Designing a minibinder against a putative transcriptional regulator from Saprospira

The target is a putative transcriptional regulator from Saprospira, or possibly one domain of it.

Target sequence: MAASTFLNENMNPFNLDSLAKANQTIRALAHALRLDILSYIDQHPGTNVNSIYNALELEQSITSQHLRILRQAELVSYVREGKQILYSLNYPKLHSLQSAIQEFLK

Starting binder: QNEEAAEIIFDGLKDDAKNTAKYAKKHKKDSKKDDKDSDKINIYSIAALLAALLIKIFSDSDDKSEEKLIEAFKYFARYFEEAD

Predicted structure:
Amino acid sequence: MAASTFLNENMNPFNLDSLAKANQTIRALAHALRLDILSYIDQHPGTNVNSIYNALELEQSITSQHLRILRQAELVSYVREGKQILYSLNYPKLHSLQSAIQEFLK
Amino acid sequence: QNEEAAEIIFDGLKDDAKNTAKYAKKHKKDSKKDDKDSDKINIYSIAALLAALLIKIFSDSDDKSEEKLIEAFKYFARYFEEAD
């Protein structure tokens, strides 16, 4: 009997970590304010947090919190320029997500 | 094992589904604008697709929602790792 083979199938931690990462990405997208933030960044690549919260009429702290969530889910990318952070969308990740959902729904 | 995965994923996602569906409905007209370059992304289209996904998972509203959710997220995990 191949007990070690059986244990390898049952103890594959990769599936749980991968599910958690996918969940993080989906949950980051499933929020109205974050979708508004993503839409704004799409229209204004290289924008900063000040522009975002002013345009969306949000508080800075709330906007920074949502940007952190988007950053952790890898839906936005950023560069430091001096004392500020400039945001752009992670288009490869967004494209993969769009394709995955389209294919799943097919 | 699937119960652990379901607990990681399922907590709060039903509320997120409702909010995403409302957002997609609010922006339905914008989700249909295609200013196409071949790789251009439309955030409102993604919101509509996400809403459709979550509605499909939860609107069947049976004991199978948990299995469907796990199946869907395994599918996404594969795509996110091998997209390139």
């Amino acid at each position: 009997m191949a007990a070690s083979t059986f244990l390898n199938e049952n103890m594959n931690p990769f599936n749980l970590d991968s599910l958690a990462k996918a969940n993080q990405t989906i949950r980051a997208l499933a929020h109205a304010l974050r979708l508004d933030i993503l839409s704004y960044i799409d229209q204004h690549p290289g924008t900063n947090v000040n522009s975002i919260y002013n345009a969306l009429e949000l508080e800075q702290s709330i906007t920074s919190q949502h940007l952190r969530i988007l950053r952790q889910a890898e839906l936005v990318s950023y560069v430091r320029e001096g004392k500020q952070i400039l945001y752009s969308l992670n288009y490869p990740k967004l494209h993969s997500l769009q394709s995955a959902i389209q294919e799943f729904l097919k | 094992q699937n119960e652990e995965a379901a607990e990681i994923i399922f907590d709060g996602l039903k509320d997120d589904a409702k909010n995403t569906a409302k957002y997609a409905k609010k922006h339905k007209k914008d989700s249909k604008k295609d200013d196409k370059d071949s790789d251009k992304i439309n955030i409102y289209s993604i919101a509509a697709l996400l809403a459709a996904l979550l509605i499909k998972i939860f609107s069947d509203s049976d004991d199978k929602s948990e299995e469907k959710l796990i199946e869907a997220f395994k599918y996404f995990a594969r795509y996110f790792e091998e997209a390139d």

All structures and outcomes here are computed predictions, not laboratory measurements.

What happens when the binder has glutamate in place of Asp16, valine in place of Leu53 and tyrosine in place of Phe80? The modelled interface deteriorates, so the starting design remains the parent, the best so far on which each design is built. Glu16 keeps the salt bridge to target Arg27, but Val53 loses target Ile101. Tyr80 leaves the target's Ala22, Thr25 and Leu97 to hydrogen-bond with its Glu74, perhaps trading away useful nonpolar contact.

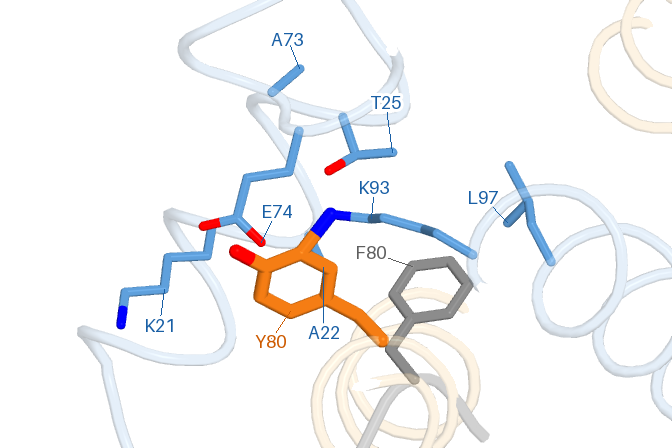
Tyrosine in place of Phe80 near target Ala22, Thr25, Glu74 and Leu97, with the old side chain gray, the new one orange and target residues blue. In every panel, a dashed line is a polar contact in that particular model; the description keeps to bonds found in a majority of the models.

How does the parent fare with glutamate in place of both Asp39 and Ile41, and serine in place of Glu81? The calculation disfavors it. Position 39 has no lasting target contact either way. Glu41 hydrogen-bonds to target His95 but loses target Leu94, a neighbor likely to prefer hydrocarbon. Ser81 gives up a hydrogen bond to target Ser18.

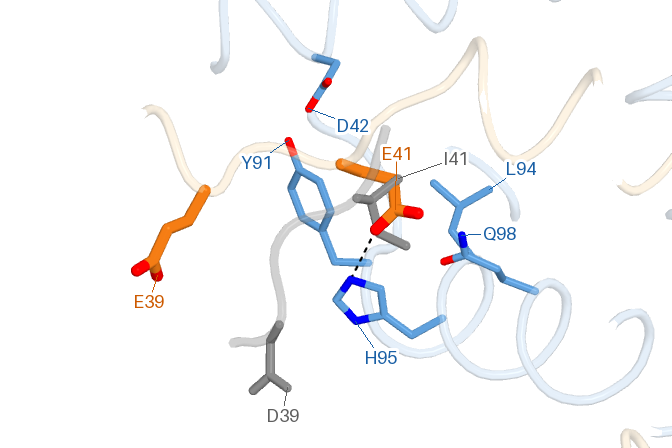
Glutamate in place of Ile41 and Asp39, with target Tyr91, Leu94 and His95.

What about glutamate in place of Gly12, lysine in place of Tyr23 and leucine in place of Phe73? The modelled interface deteriorates. Glu12 and Lys23 form salt bridges to target Arg27 and Asp36, respectively, and Leu73 exchanges target Ala22 for Leu19. The tyrosine ring's contact with target Ala32 and Leu35 is gone, a plausible cost.

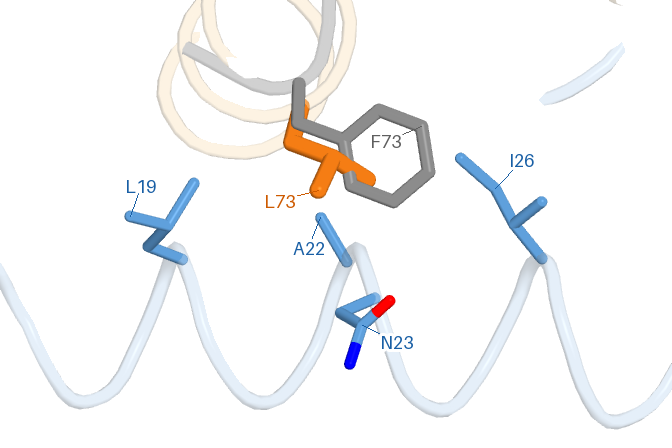
Leucine in place of Phe73, beside target Leu19, Ala22, Asn23 and Ile26.

What follows from threonine in place of Ile43, valine in place of Leu49 and leucine in place of Phe80? The design is strongly disfavored, and no reliable complex emerges. All the replacements shrink nonpolar side chains, which had touched the target's Leu38, Ile101 and Leu97, respectively. The combined loss may be too great.

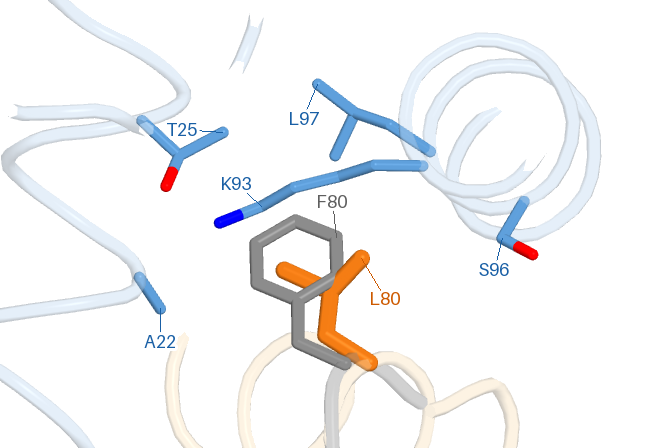
Leucine in place of Phe80, with target Ala22, Thr25 and Leu97.

Suppose the binder has serine in place of His27, valine in place of Ile41, histidine in place of Ile46 and tyrosine in place of Phe80? The modelled interface deteriorates sharply, leaving the binder's placement uncertain. Ile46 had rested against target Leu94 and Gln98, where a polar ring may fit poorly, but no single cause can be identified.

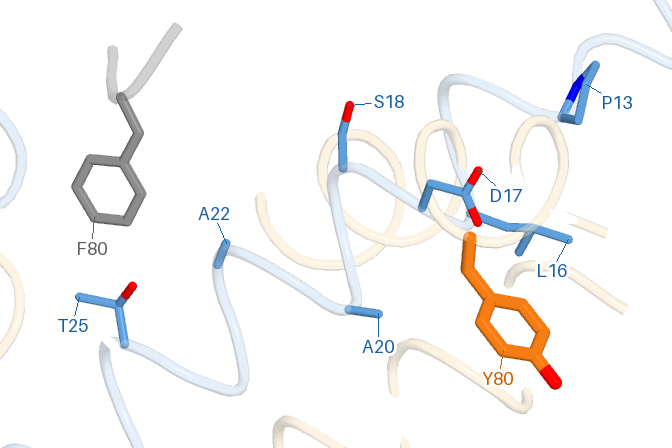
Tyrosine in place of Phe80, laid onto the parent's pose near target Ser18, Ala22 and Thr25.

What comes of threonine in place of Ile43, phenylalanine in place of Tyr44 and arginine in place of Lys74? The calculation favors the parent. Thr43 touches target Leu35 instead of Leu38. Phe44, lacking a hydroxyl, loses the hydrogen bond to target Ser39, and Arg74 only grazes target Leu19, against which the lysine had settled.

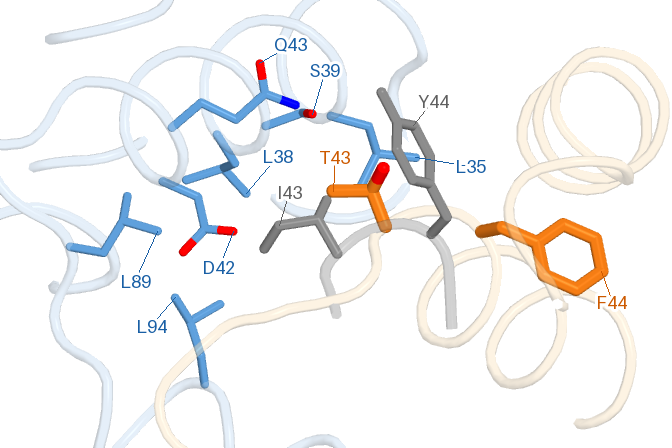
Threonine in place of Ile43 and phenylalanine in place of Tyr44, with target Leu35, Leu38 and Ser39.

How about glutamate in place of both Gly12 and Tyr79, valine in place of Thr20 and leucine in place of Phe73? The modelled interface improves, and this design becomes the parent. Glu12 pairs with target Arg27, and Val20 rests on target Ala30, which threonine hardly reached. Leu73 loses target Ile26, while Glu79 keeps target Ala100. Glu12 and Leu73 also appeared in the disfavored Lys23 design, so the difference presumably lies in keeping Tyr23 or adding Val20 and Glu79.

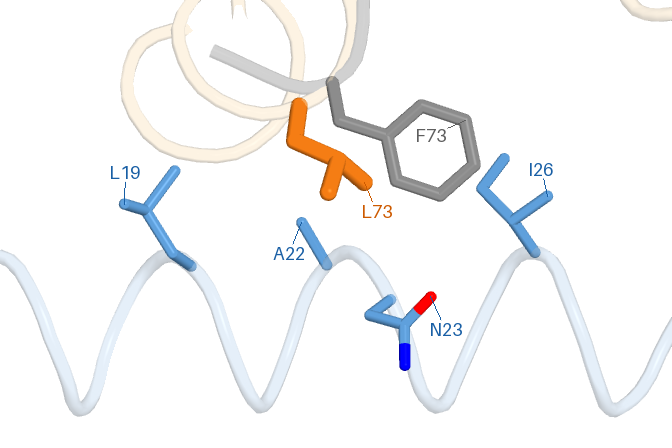
Leucine in place of Phe73, among target Leu19, Ala22, Asn23 and Ile26.

What do leucine in place of Ala6, glutamate in place of Asp11 and isoleucine in place of Phe80 do? They are favored by the calculation and carried forward. Leu6 only brushes the target, and Glu11 makes no steady contact. Ile80 keeps target Leu97 and exchanges the target's Ala22 and Thr25 for its Lys93 and Ala100. Binder Glu81 now hydrogen-bonds to target Thr25, so a local rearrangement may contribute.

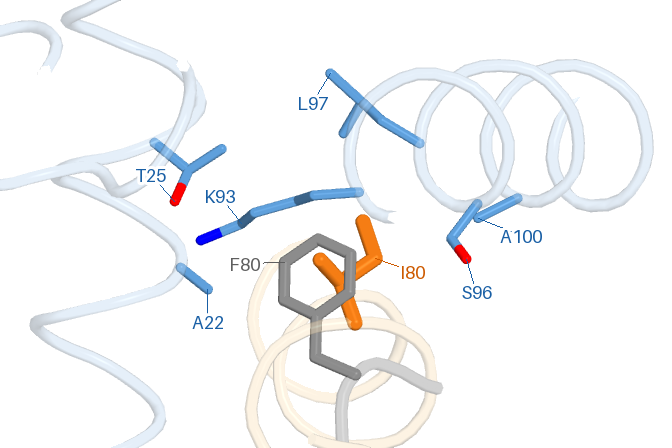
Isoleucine in place of Phe80, with target Thr25, Lys93, Leu97 and Ala100.

What is the effect of asparagine in place of Lys40, leucine in place of Ile43 and tryptophan in place of Ala47? The modelled interface deteriorates greatly, with no dependable bound arrangement. Lys40 was peripheral, but Ile43 and Ala47 both lay against target Leu35. A bulky indole replacing a methyl group there may well crowd the partners apart.

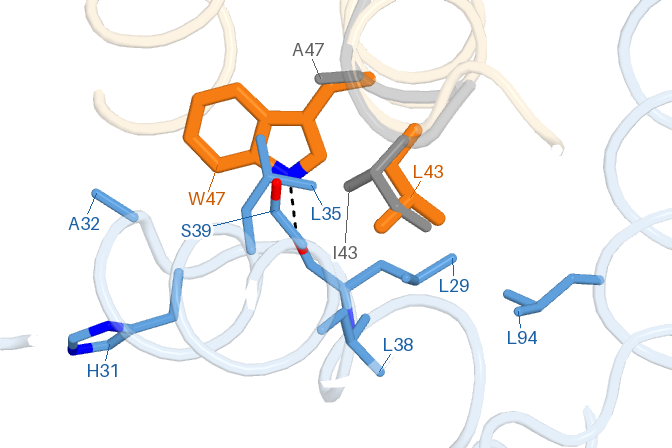
Leucine in place of Ile43 and tryptophan in place of Ala47, near target Ala32, Leu35 and Leu38.

And alanine in place of Ile9, threonine in place of Ile41 and isoleucine in place of Glu81? The modelled interface is essentially unchanged, and the parent stays. Ala9 withdraws from target Asn23, and Thr41 retains only target Tyr91. Ile81 loses polar bonds to target Thr25 and Lys93 but also removes a negative charge near target Glu74, so the effects may cancel.

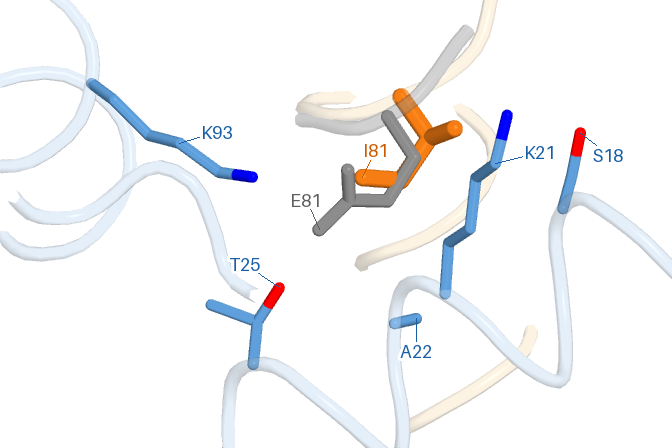
Isoleucine in place of Glu81, with target Ser18, Lys21, Thr25 and Lys93.

What happens with leucine in place of Ile9, glutamine in place of Glu12 and asparagine in place of Leu50? The calculation strongly disfavors them. Leu9 still touches target Asn23, while Gln12 reduces the salt bridge with target Arg27 to a hydrogen bond. Asn50 bonds to the backbone of target Ile26, probably poor compensation for leucine's nonpolar fit against the target's Ile26, Leu29 and Ala30.

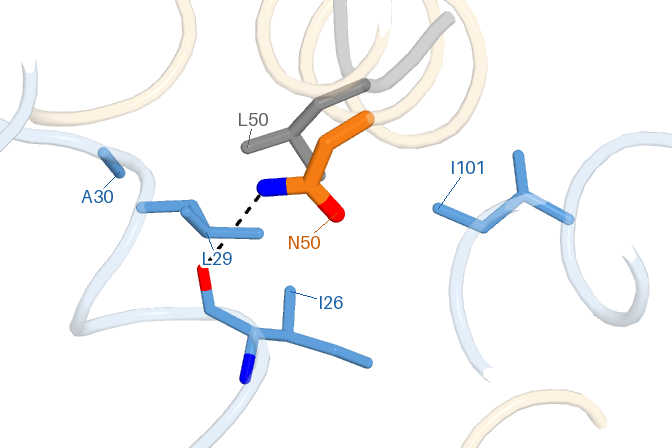
Asparagine in place of Leu50, with target Ile26, Leu29, Ala30 and Ile101.

How does a design fare with aspartate in place of both Glu12 and Leu53, and glutamine in place of Leu73? Its modelled interface deteriorates sharply. Asp12 preserves the salt bridge, but Gln73 leaves target Ala22 and Asn23. Asp53 loses target Ile101 and Phe104, and a charge beside this hydrophobic patch is likely costly.

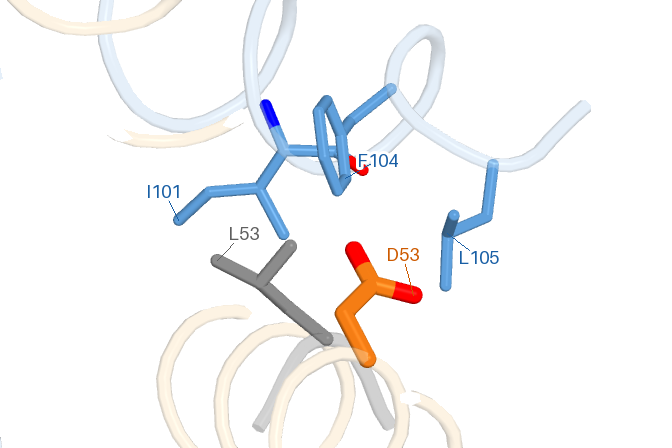
Aspartate in place of Leu53, beside target Ile101, Phe104 and Leu105.

What about valine in place of Ile41, methionine in place of Tyr75, aspartate in place of Glu79 and glutamine in place of Glu82? This design is disfavored. Val41 keeps isoleucine's partners, while Met75 exchanges target Ala100 for Glu103. Asp79 sits near that same glutamate, where repulsion is plausible, and Gln82 loses a hydrogen bond to target Ser18.

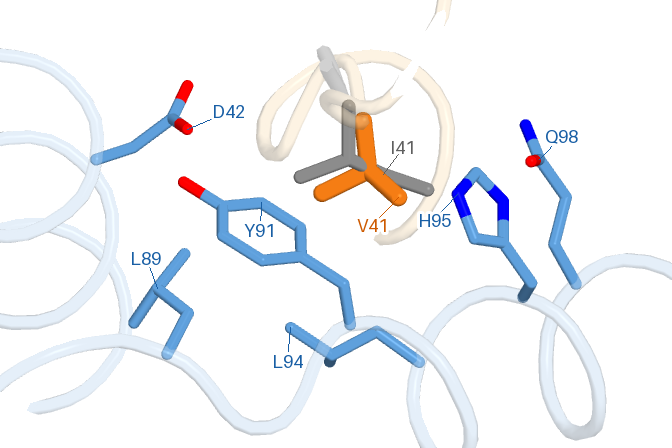
Valine in place of Ile41, with target Tyr91, Leu94 and His95.

What results from isoleucine in place of Leu54, tyrosine in place of Glu71, and asparagine in place of both Arg78 and Ile80? The modelled interface deteriorates greatly. Position 54 stays clear of the target, and Tyr71 gains contact with target Phe104. Asn78, however, loses target Phe14, and Asn80 abandons target Leu97 and Ala100, which probably suit a nonpolar partner.

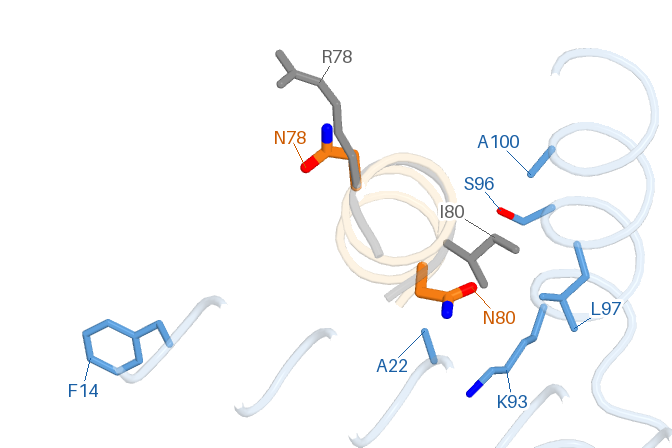
Asparagine in place of Ile80 and Arg78, with target Phe14, Lys93, Leu97 and Ala100.

Suppose instead glutamine in place of Tyr44, valine in place of Arg78 and leucine in place of Ile80? The calculation disfavors the combination. Gln44 loses the hydrogen bond to target Ser39, and Val78 loses target Phe14. Leu80 keeps target Leu97 but leaves its Lys93 and Ala100, hinting that shape matters here alongside hydrophobicity.

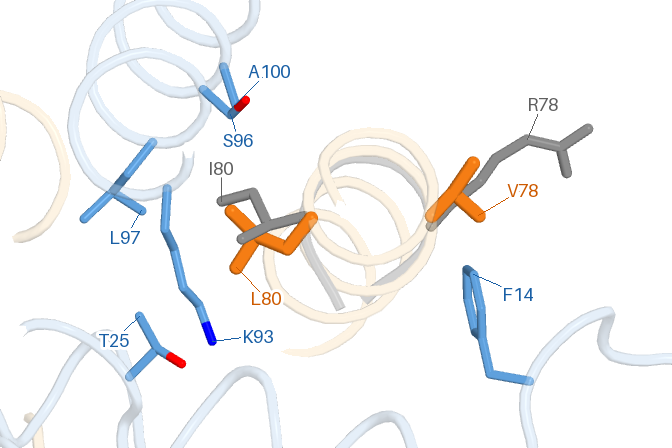
Leucine in place of Ile80 and valine in place of Arg78, with target Phe14, Thr25 and Leu97.

What of arginine in place of both Lys40 and Asp84, asparagine in place of Ile41 and alanine in place of Ile70? The modelled interface deteriorates. Positions 40, 70 and 84 make little or no target contact before or after. The clearest loss is at Asn41, which gives up isoleucine's snug fit against target Tyr91, Leu94 and His95.

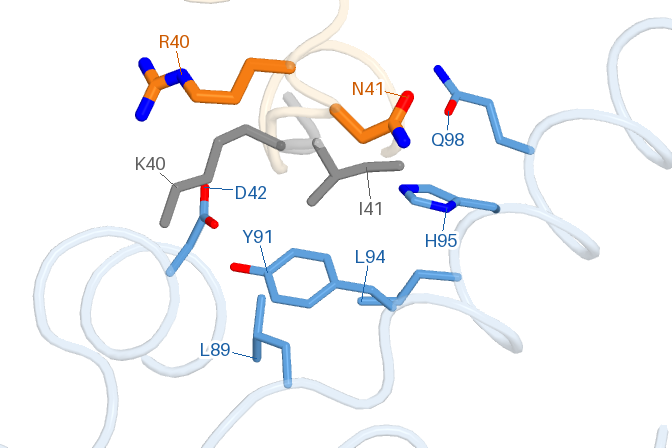
Asparagine in place of Ile41 and arginine in place of Lys40, with target Asp42, Tyr91, Leu94 and His95.

What happens with tryptophan in place of Leu13, valine in place of Ile41 and leucine in place of Tyr75? The modelled interface improves, making this the parent. Trp13 keeps target Arg27, reaches its Ile26 and hydrogen-bonds to its Asn23, as a broad ring bearing an NH can. Leu75 adds target Glu103 to Ala100 and Phe104. Val41 preserves the old contacts and has also appeared in disfavored designs, so it seems a less likely source of the gain.

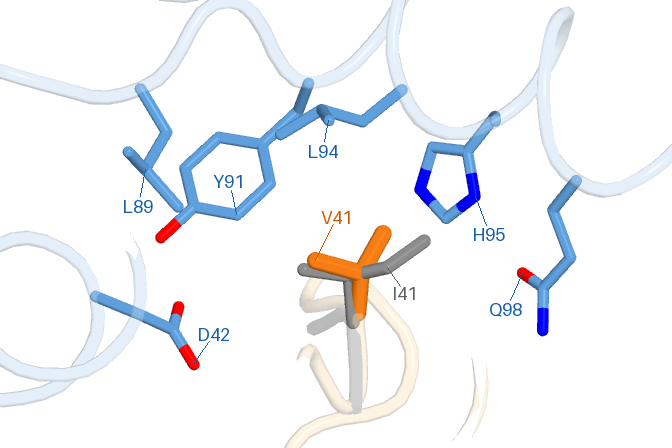
Valine in place of Ile41, beside target Tyr91, Leu94 and His95.

How about valine in place of Ile9, tryptophan in place of Tyr23 and leucine in place of Lys68? The calculation disfavors them. Val9 keeps target Asn23, Trp23 adds a hydrogen bond to the backbone of target Ala32, and Leu68 settles against target Phe104. These contacts do not explain the outcome, although binder Ile43 and Ile46 lose target Leu35 and Leu29, respectively.

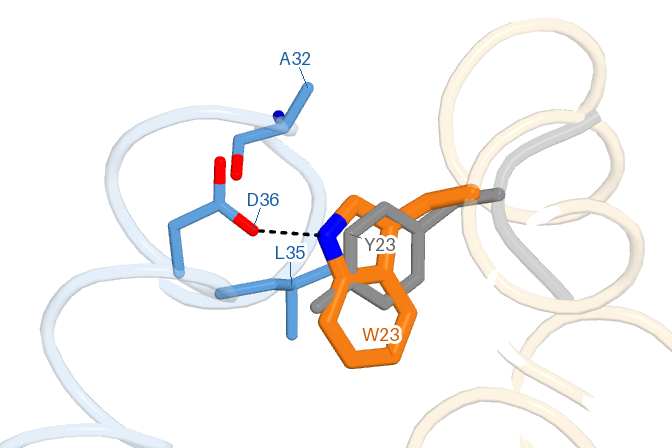
Tryptophan in place of Tyr23, with target Ala32, Leu35 and Asp36.

What follows from leucine in place of both Ala5 and Glu81, and methionine in place of Leu73? The modelled interface deteriorates. Leu5 and Met73 both reach target Leu19, but Met73 leaves target Ala22 and Leu81 loses the hydrogen bond to target Ser18. The new peripheral contacts apparently fail to compensate.

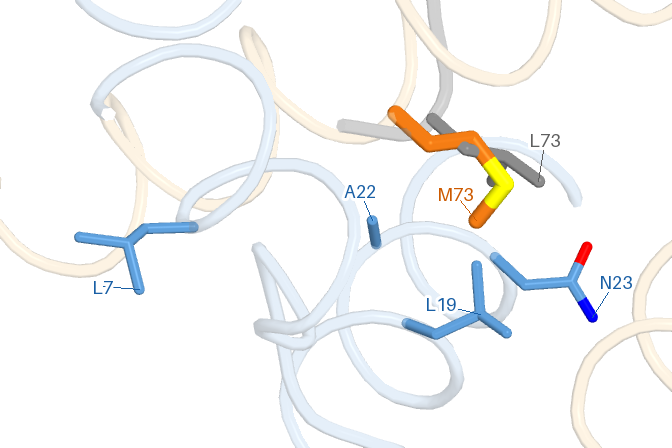
Methionine in place of Leu73, with target Leu19, Ala22 and Asn23.

Which design is best overall? It is the one that introduced Trp13, Val41 and Leu75, inheriting Leu6, Glu11, Glu12, Val20, Leu73, Glu79 and Ile80. The calculation favors it greatly over the start and models its interface confidently.

Final binder: QNEEALEIIFEEWKDDAKNVAKYAKKHKKDSKKDDKDSDKVNIYSIAALLAALLIKIFSDSDDKSEEKLIEALKLFAREIEEAD

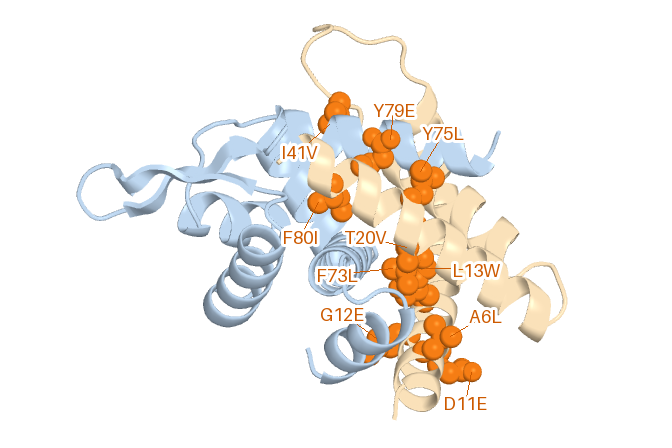
The whole final complex, with the target pale blue, the binder pale orange and side chains that differ from the start as orange spheres.

What does this target want from a binder? Since replacements came in groups, individual roles remain inferences. The predictions favor a nonpolar center: binder Ile43, Ile46, a small Ala47, Leu49, Leu50, Leu53 and Phe76 against the target's Ile26, Leu29, Leu35, Leu38, Leu94, Ile101 and Phe104. Branched hydrophobic side chains suit its edges, with binder Val41 or Ile41 by target Tyr91, and Leu75 and Ile80 by target Ala100 and Leu97, respectively.

Around that center, the predictions favor acidic binder residues 12 and 16 facing target Arg27, Trp13 reaching target Asn23, and tyrosines at 23 and 44 hydrogen-bonding to target Asp36 and Ser39. They argue against polar or charged side chains at binder positions 46, 50, 53 and 80, bulk at 47, and shrinking several central hydrophobic residues at once.